# Ranking minibinder variants against a PARP catalytic domain-containing protein

The target is a PARP catalytic domain-containing protein from Bacillaceae, possibly a single domain of it.

Target sequence: MERTAYRGVSYGEAQRVVLNQKYERNELREFNNRVAARSLFGQGIYLINDPALAAQYAFCHAEVEGDESAVVLSQKICFQNPFILNYQFSEARLRKEALRWKYTGKHFPDPTDDQSPLELFKQIGNTIKEFLLSRSNDGIIYHIDDEIIYYVLYDQEKQIKDIEVELVFKIEDSHLGKRINELHL

Starting binder sequence: GIEYFVIASAELPKDGKRYVVKILRADTGFYYVEVYDDPDDKIPRFRVQKKTISQAFKVWIERVMAI

A model of the two together, with the target as the first chain:
Amino acid sequence: MERTAYRGVSYGEAQRVVLNQKYERNELREFNNRVAARSLFGQGIYLINDPALAAQYAFCHAEVEGDESAVVLSQKICFQNPFILNYQFSEARLRKEALRWKYTGKHFPDPTDDQSPLELFKQIGNTIKEFLLSRSNDGIIYHIDDEIIYYVLYDQEKQIKDIEVELVFKIEDSHLGKRINELHL
Amino acid sequence: GIEYFVIASAELPKDGKRYVVKILRADTGFYYVEVYDDPDDKIPRFRVQKKTISQAFKVWIERVMAI
Repeated sequence: MERTAYRGVSYGEAQRVVLNQKYERNELREFNNRVAARSLFGQGIYLINDPALAAQYAFCHAEVEGDESAVVLSQKICFQNPFILNYQFSEARLRKEALRWKYTGKHFPDPTDDQSPLELFKQIGNTIKEFLLSRSNDGIIYHIDDEIIYYVLYDQEKQIKDIEVELVFKIEDSHLGKRINELHL
Repeated sequence: GIEYFVIASAELPKDGKRYVVKILRADTGFYYVEVYDDPDDKIPRFRVQKKTISQAFKVWIERVMAI
């Protein structure tokens, strides 16, 4: 079944992605002081069914990168064998099953190891991806609630087509604006 | 008076008009979503107050996509 999905990106990224009809290699990426949710289930293309949330992500990316414009991209996506997360099968359960599958008879990774929290997060995400690929799952359909769905796609060449600009909008640099604590009556 | 800052703006051409949809932040901490029928208009045809940026983006995208 073909679906429409959205992704918020900066203007520069949008131009390259639309030209190439392919998202750039989307390894686990870090912002200076934050880990992006796009690494939770390992390397893949992370999309959303809701264009409003995609616009918010686009705003955040453009703000961090200092771009004056942000973009919501749309595309058609498909799955042959998605893994379904919902209220019956939780993210925590998937993580537990993946770790047990990989580390049976071995030391489990945990927060008390001499790893940085980021390295542990990446290791767990990669383990989830390995587990799902071992089951021939080509991605995840994650029902956050009755309205919001996240998609994780492990093979974009087969799963994503017709990447288009849905919306381009301008943003202001909020780092140069007034802070609320500095506004006096 | 209250100061307003435009934080997001889209210009959407349709039927010979250039609609503008904005999100503004007031120094009070509220957000506003405004729709203008033309970039030079001083008065929006639609204006709503929202408490959070997420709520503002939800209304904003609905108005953009309705054009």

All structures and outcomes here are computed predictions, with no binding measurements behind them.

## Variant 1: I7L and A8L

What happens when the starting binder's Ile7 and Ala8, on its first strand, both become leucine?

Result: The modelled interface improves greatly. Binder Leu7 keeps the backbone hydrogen bond to target Glu172 and adds contacts with target Phe59 and Leu176. Binder Leu8 reaches target Phe59 and Phe169, whereas alanine meets only Phe169. Fuller burial of these nonpolar residues probably helps, though the edits are not separated here. Both carry forward in the running best.

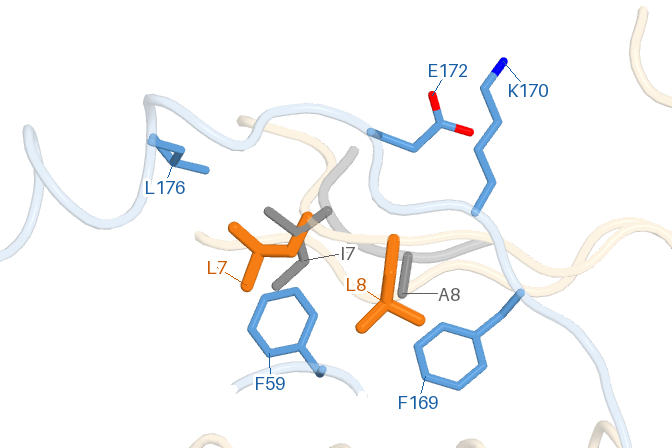
I7L and A8L, with old side chains gray, new ones orange, and target residues, including Phe59, Phe169 and Leu176, blue. The close-ups each come from a single predicted structure, whose polar contacts are dashed; the text counts only contacts that most of the models share.

## Variant 2: L8W and S54H

How does the running best respond to tryptophan at position 8 and histidine at helix position 54?

Result: The pair is predicted to be strongly deleterious. No reliable binding arrangement emerges, so any explanation is tentative. Tryptophan may crowd the space binder Leu8 fills beside target Phe59 and Phe169, while histidine may disrupt the hydrogen bond from binder Ser54 to target Gln56.

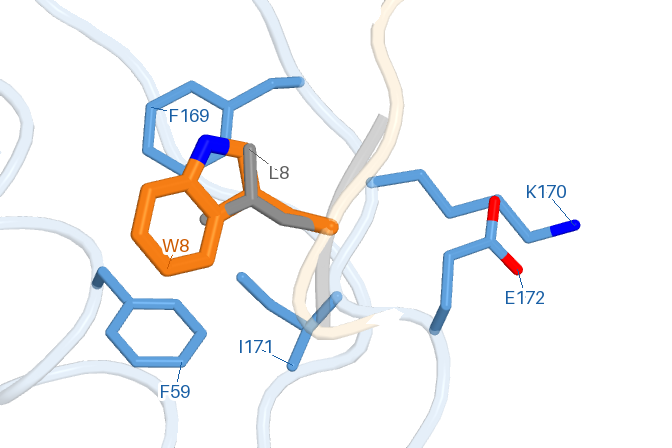
L8W, overlaid on the earlier pose, near target Phe59 and Phe169.

## Variant 3: S9N and F57V

What follows when binder Ser9 becomes asparagine and Phe57 becomes valine?

Result: The modelled interface deteriorates sharply, and the binder's placement becomes uncertain. In the running best, Ser9 hydrogen-bonds to target Lys170 and Glu172, while Phe57 extends from the binder helix over target Ala55, Gln56 and Phe59. Valine probably cannot cover that patch, but either edit could be responsible.

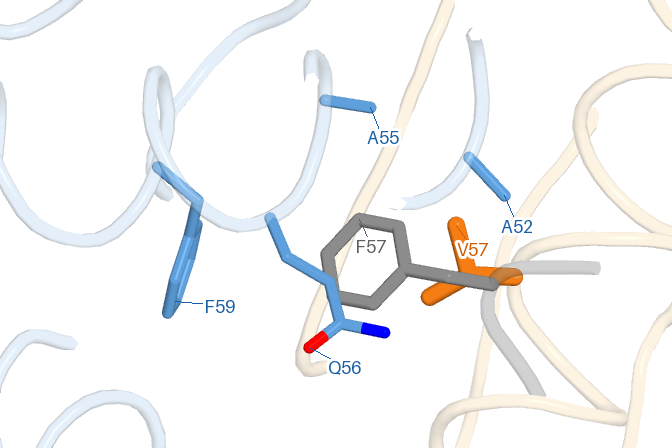
F57V beside target Ala55, Gln56 and Phe59.

## Variant 4: K58D and I61V

Does it matter if the binder helix reverses its charge at position 58 and loses a methyl group at 61?

Result: The pair is predicted to be neutral, leaving the running best unchanged. Binder Val61 retains isoleucine's contacts with target Pro51, Ala52 and Leu167. Binder Lys58 only grazes the target, and Asp58 brings a like charge near target Asp50. Their peripheral location may explain why this apparently costs little.

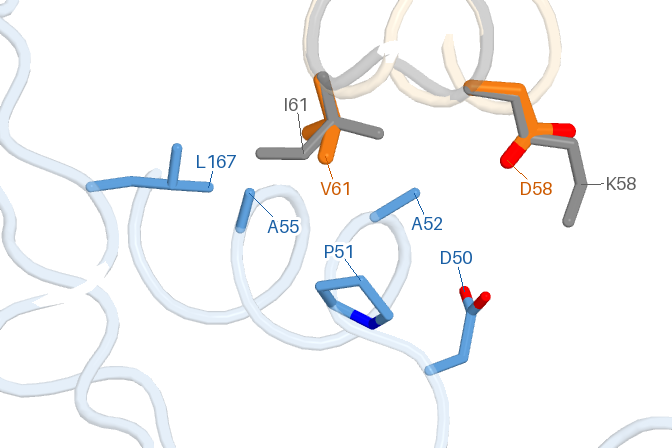
I61V and K58D near target Asp50, Pro51 and Leu167, with the old binder overlaid on the new pose.

## Variant 5: V6T and L7I

What is the effect of threonine at binder position 6, together with a return to isoleucine at 7?

Result: A large deterioration of the modelled interface follows. Binder Thr6 still touches target Glu172, and Ile7 keeps leucine's partners. Elsewhere, binder Ile53 loses contact with target Phe59, but the contacts hardly explain so large an effect.

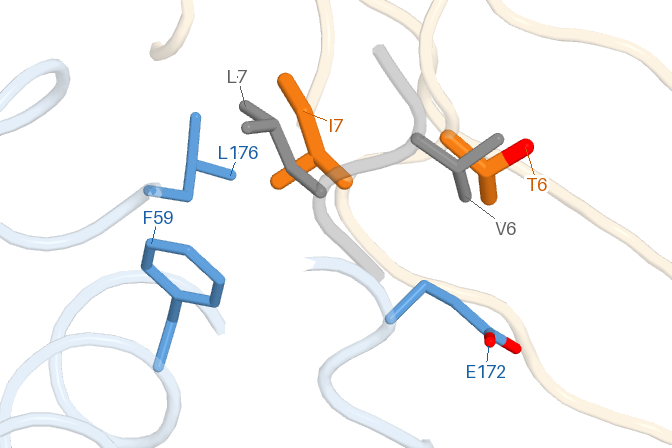
L7I and V6T beside target Phe59, Glu172 and Leu176.

## Variant 6: A10W and I61E

How does the binder fare with tryptophan at strand position 10 and glutamate at helix position 61?

Result: These edits are predicted to be highly deleterious, leaving no dependable model of the complex. Binder Ala10 rests against target Phe169, where tryptophan may not fit. Replacing binder Ile61 with glutamate would put a charge against nonpolar target Pro51, Ala52 and Leu167, probably stripping away its water without compensation.

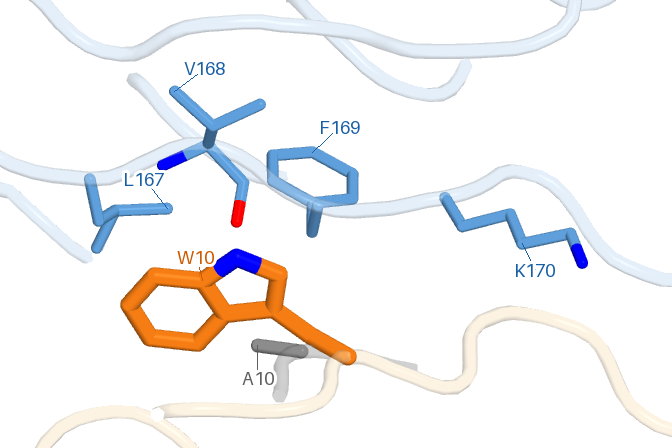
A10W, superimposed on the earlier pose, near target Leu167 and Phe169.

## Variant 7: L8P and F57I

What if binder Leu8 becomes proline and Phe57 becomes isoleucine?

Result: The modelled interface deteriorates severely, with no trustworthy pose. Proline lacks a backbone NH and suits strands poorly, so it may distort the binder segment paired with target Lys170 and Glu172. Isoleucine also lacks the broad ring that binder Phe57 lays against target Ala55, Gln56 and Phe59.

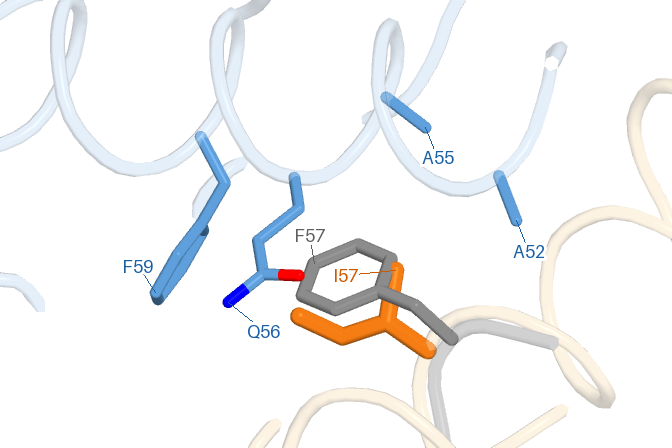
F57I, placed on the earlier pose, beside target Ala55, Gln56 and Phe59.

## Variant 8: F5I and V64Y

What comes of removing an aromatic ring at binder position 5 and adding one at 64?

Result: The combination is predicted to be deleterious. Binder position 5 only brushes target Asp173 with either side chain. Binder Tyr64 keeps valine's contact with target Leu167 and adds a hydrogen bond to the backbone of target Val168, while binder Met65 loses target Pro51. An extra hydrogen bond does not guarantee a net gain.

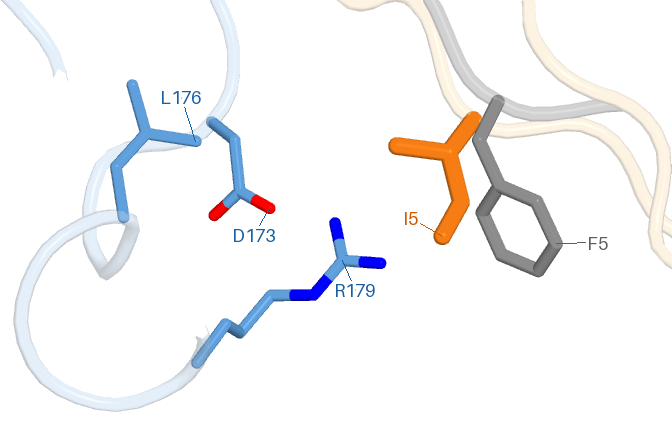
F5I near target Asp173, Leu176 and Arg179.

## Variant 9: L8A and R25L

How does restoring binder Ala8 play out alongside leucine at position 25, on the second strand?

Result: The modelled interface deteriorates greatly. Binder Ala8 still touches target Phe59 and Phe169, but presumably covers less of them than leucine, and binder Ile61 loses target Leu167. Binder Arg25 skims target Leu176, whereas Leu25 has no consistent partner. Both edits may contribute.

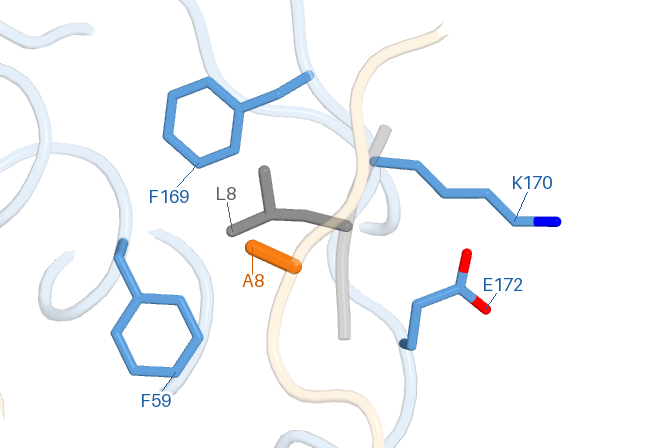
L8A next to target Phe59 and Phe169.

## Variant 10: S9E and I61F

What do glutamate at binder position 9 and phenylalanine at 61 do together?

Result: They are predicted to be strongly deleterious, and the binder cannot be placed reliably. Glutamate may repel target Glu172, which binder Ser9 hydrogen-bonds to. Phenylalanine preserves the nonpolar character facing target Pro51, Ala52 and Leu167, and its own effect is unknown.

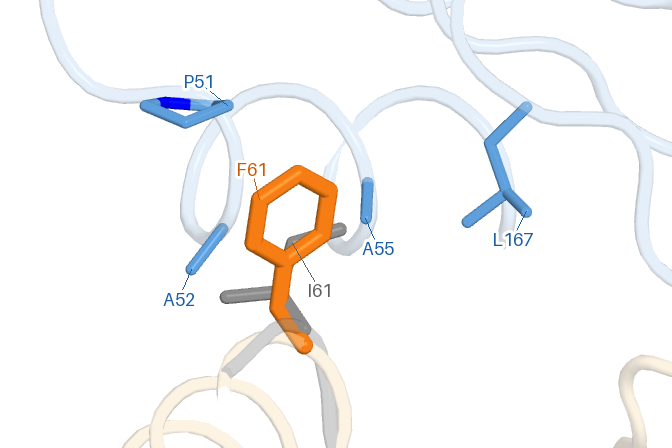
I61F beside target Pro51, Ala52, Ala55 and Leu167.

## Variant 11: F5S and L8Q

What happens when binder Phe5 and Leu8 give way to polar serine and glutamine?

Result: The modelled interface deteriorates steeply, leaving the pose unresolved. Binder Phe5 has only marginal target contact, so position 8 seems the likelier cause: glutamine would set a polar amide against the rings of target Phe59 and Phe169.

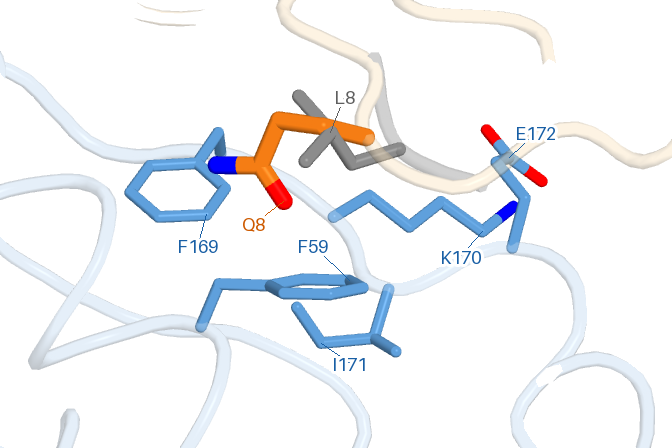
L8Q, overlaid on the earlier pose, near target Phe59 and Phe169.

## Variant 12: L8W and K58H

How does tryptophan at binder position 8 fare when paired with histidine at 58?

Result: This pairing is predicted to be severely deleterious and yields no convincing pose. Binder Lys58 lies at the fringe, near target Asp50, and is replaced without net cost in variant 4. Together with variant 2, this suggests that tryptophan fits poorly against target Phe59 and Phe169.

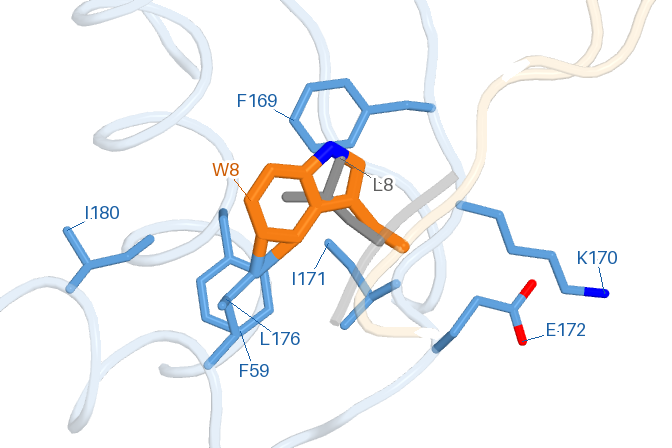
L8W among target residues including Phe59, Phe169 and Ile171.

## Variant 13: R25L and K58M

What if the binder's positively charged Arg25 and Lys58 become leucine and methionine?

Result: The modelled interface deteriorates sharply, and the binding arrangement is in doubt. Both original residues make only glancing contact with the target, so direct contacts do not explain the outcome.

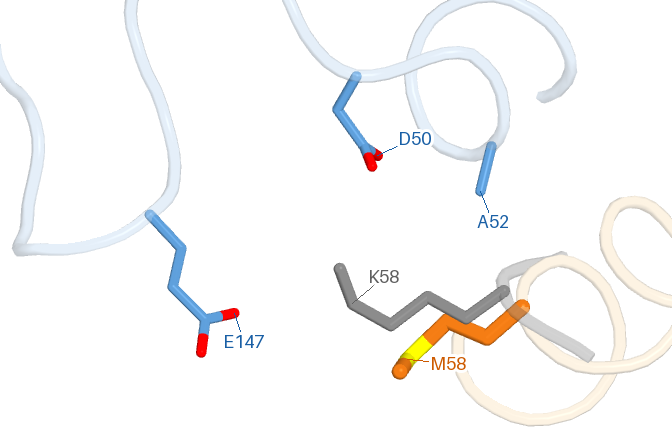
K58M near target Asp50, Ala52 and Glu147.

## Variant 14: F5L and L7W

How does the binder's first strand respond to leucine at position 5 and tryptophan at 7?

Result: The edits are predicted to be deleterious, and the binder shifts. Its Leu5 gains a backbone hydrogen bond to target His175 and contact with Arg179. Binder Trp7 pairs with the backbone of target Glu172 and Asp173 but gives up leucine's contacts with target Phe59 and Leu176, which pass to binder Val6. The binder helix loses the contact of Ile53 with target Phe59 and the bond from Ser54 to target Gln56, perhaps outweighing the gains.

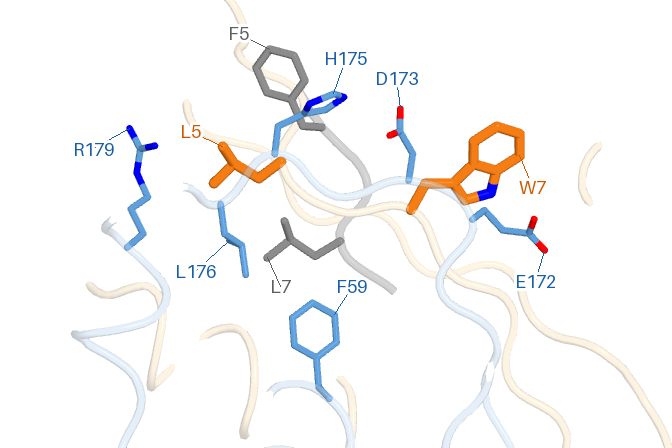
L7W and F5L with target Phe59, Glu172, Asp173, His175 and Arg179.

## Variant 15: S9N and R25M

What follows from asparagine at binder position 9 and methionine at 25?

Result: A strongly deleterious effect is predicted, with no settled placement. Asparagine may fail to reproduce the hydrogen bond from binder Ser9 to target Glu172. However, the other variants replacing binder Arg25 also fare badly, so the cause remains open.

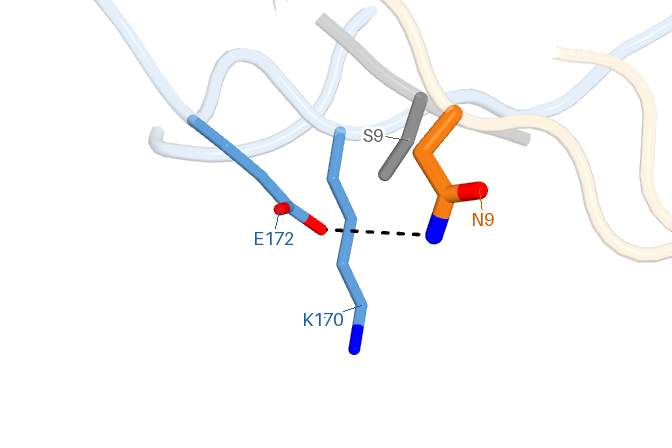
S9N beside target Lys170 and Glu172.

## Variant 16: S54T and I61W

What happens when the binder helix takes threonine at position 54 and tryptophan at 61?

Result: The modelled interface improves. Binder Thr54 preserves the hydrogen bond to target Gln56. Binder Trp61 keeps isoleucine's contacts with target Pro51, Ala52 and Leu167 and extends to Ala55 and Val72, although binder Met65 loses target Pro51 and Glu166. The larger ring plausibly fills this nonpolar patch better, but neither edit is tested alone. Both carry forward in the new running best.

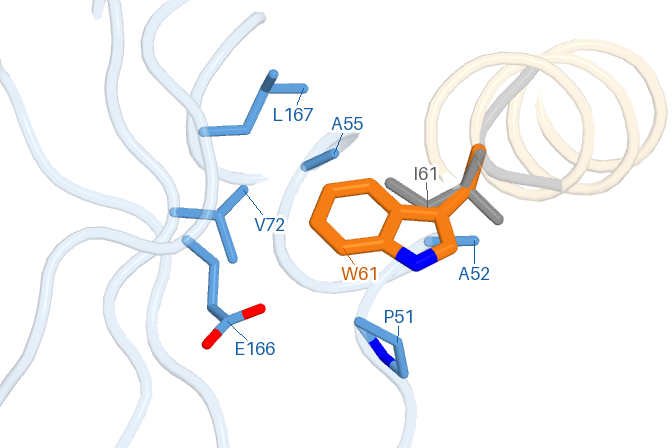
I61W near target Pro51, Ala55, Val72 and Leu167, with the old binder overlaid on the new pose.

## Variant 17: L7W and S9Y

How does the new running best respond to tryptophan at position 7 and tyrosine at 9?

Result: The pair is predicted to be deleterious. Both positions keep their backbone hydrogen bonds, and binder Trp7 still meets target Phe59. Binder Tyr9 lies against target Lys170 and Glu172 but lacks serine's hydrogen bond to Glu172, while binder Phe5 loses contact with target His175. These losses may account for the decline.

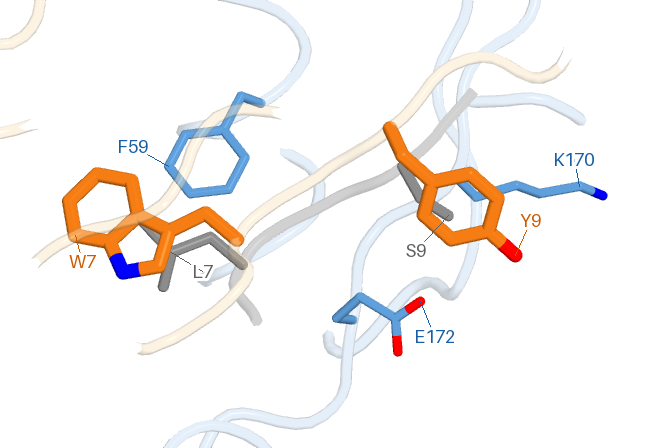
L7W and S9Y beside target Phe59, Lys170 and Glu172.

## Variant 18: L8A and R47M

What is the effect of alanine at binder position 8 with methionine at 47, on the fourth strand?

Result: The modelled interface deteriorates. Binder Met47 rests against target Leu185, whereas arginine only brushes target His184. Binder Ala8 keeps target Phe169 but no longer reaches Phe59. As in variant 9, alanine appears too small here.

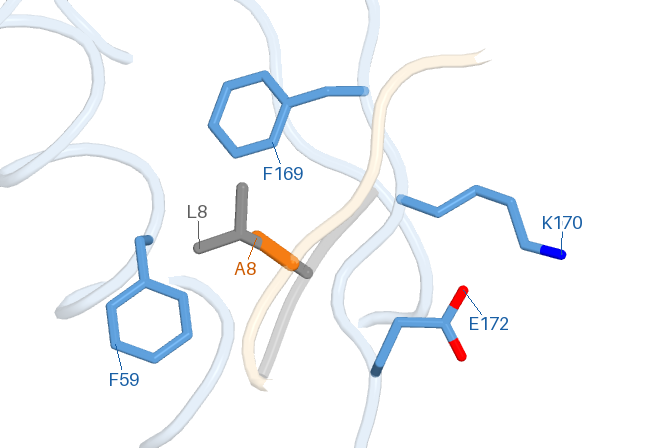
L8A near target Phe59 and Phe169.

## The overall best design

Variant 16 ranks highest, carrying I7L, A8L, S54T and I61W. Its interface is confidently modelled and greatly improved over the start.

Final binder sequence: GIEYFVLLSAELPKDGKRYVVKILRADTGFYYVEVYDDPDDKIPRFRVQKKTITQAFKVWWERVMAI

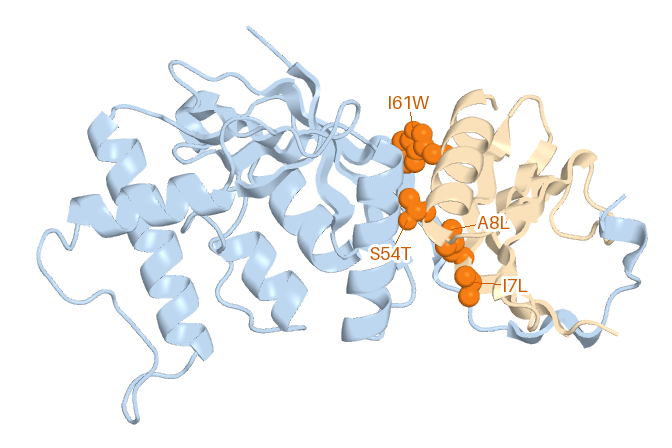
The final complex, with the target pale blue, the binder pale orange and side chains that differ from the start as orange spheres.

## What this target wants from a binder

The predictions favor a binder strand whose positions 7 and 9 pair with the backbone of target Glu172 and Lys170. Leucines at binder positions 7 and 8 together cover target Phe59 and Phe169, and the small, polar binder Ser9 adds a hydrogen bond to target Glu172.

On the binder helix, they favor broad aromatic side chains: Phe57 against target Ala55, Gln56 and Phe59; Trp60 against target Leu167 and Phe169; and Trp61 across the patch around target Pro51 and Val72. A small hydroxyl-bearing residue at binder position 54 suits target Gln56. Binder Lys58 forms a salt bridge with target Asp50 in the final model, though variant 4 suggests this charge may be dispensable.

Because the edits come in pairs, advice on single positions is inferred. The predictions disfavor alanine, tryptophan, proline or glutamine at binder position 8, isoleucine or tryptophan at 7, larger residues at 9, smaller ones at 57, a negative charge at 61, and nonpolar replacements for Arg25.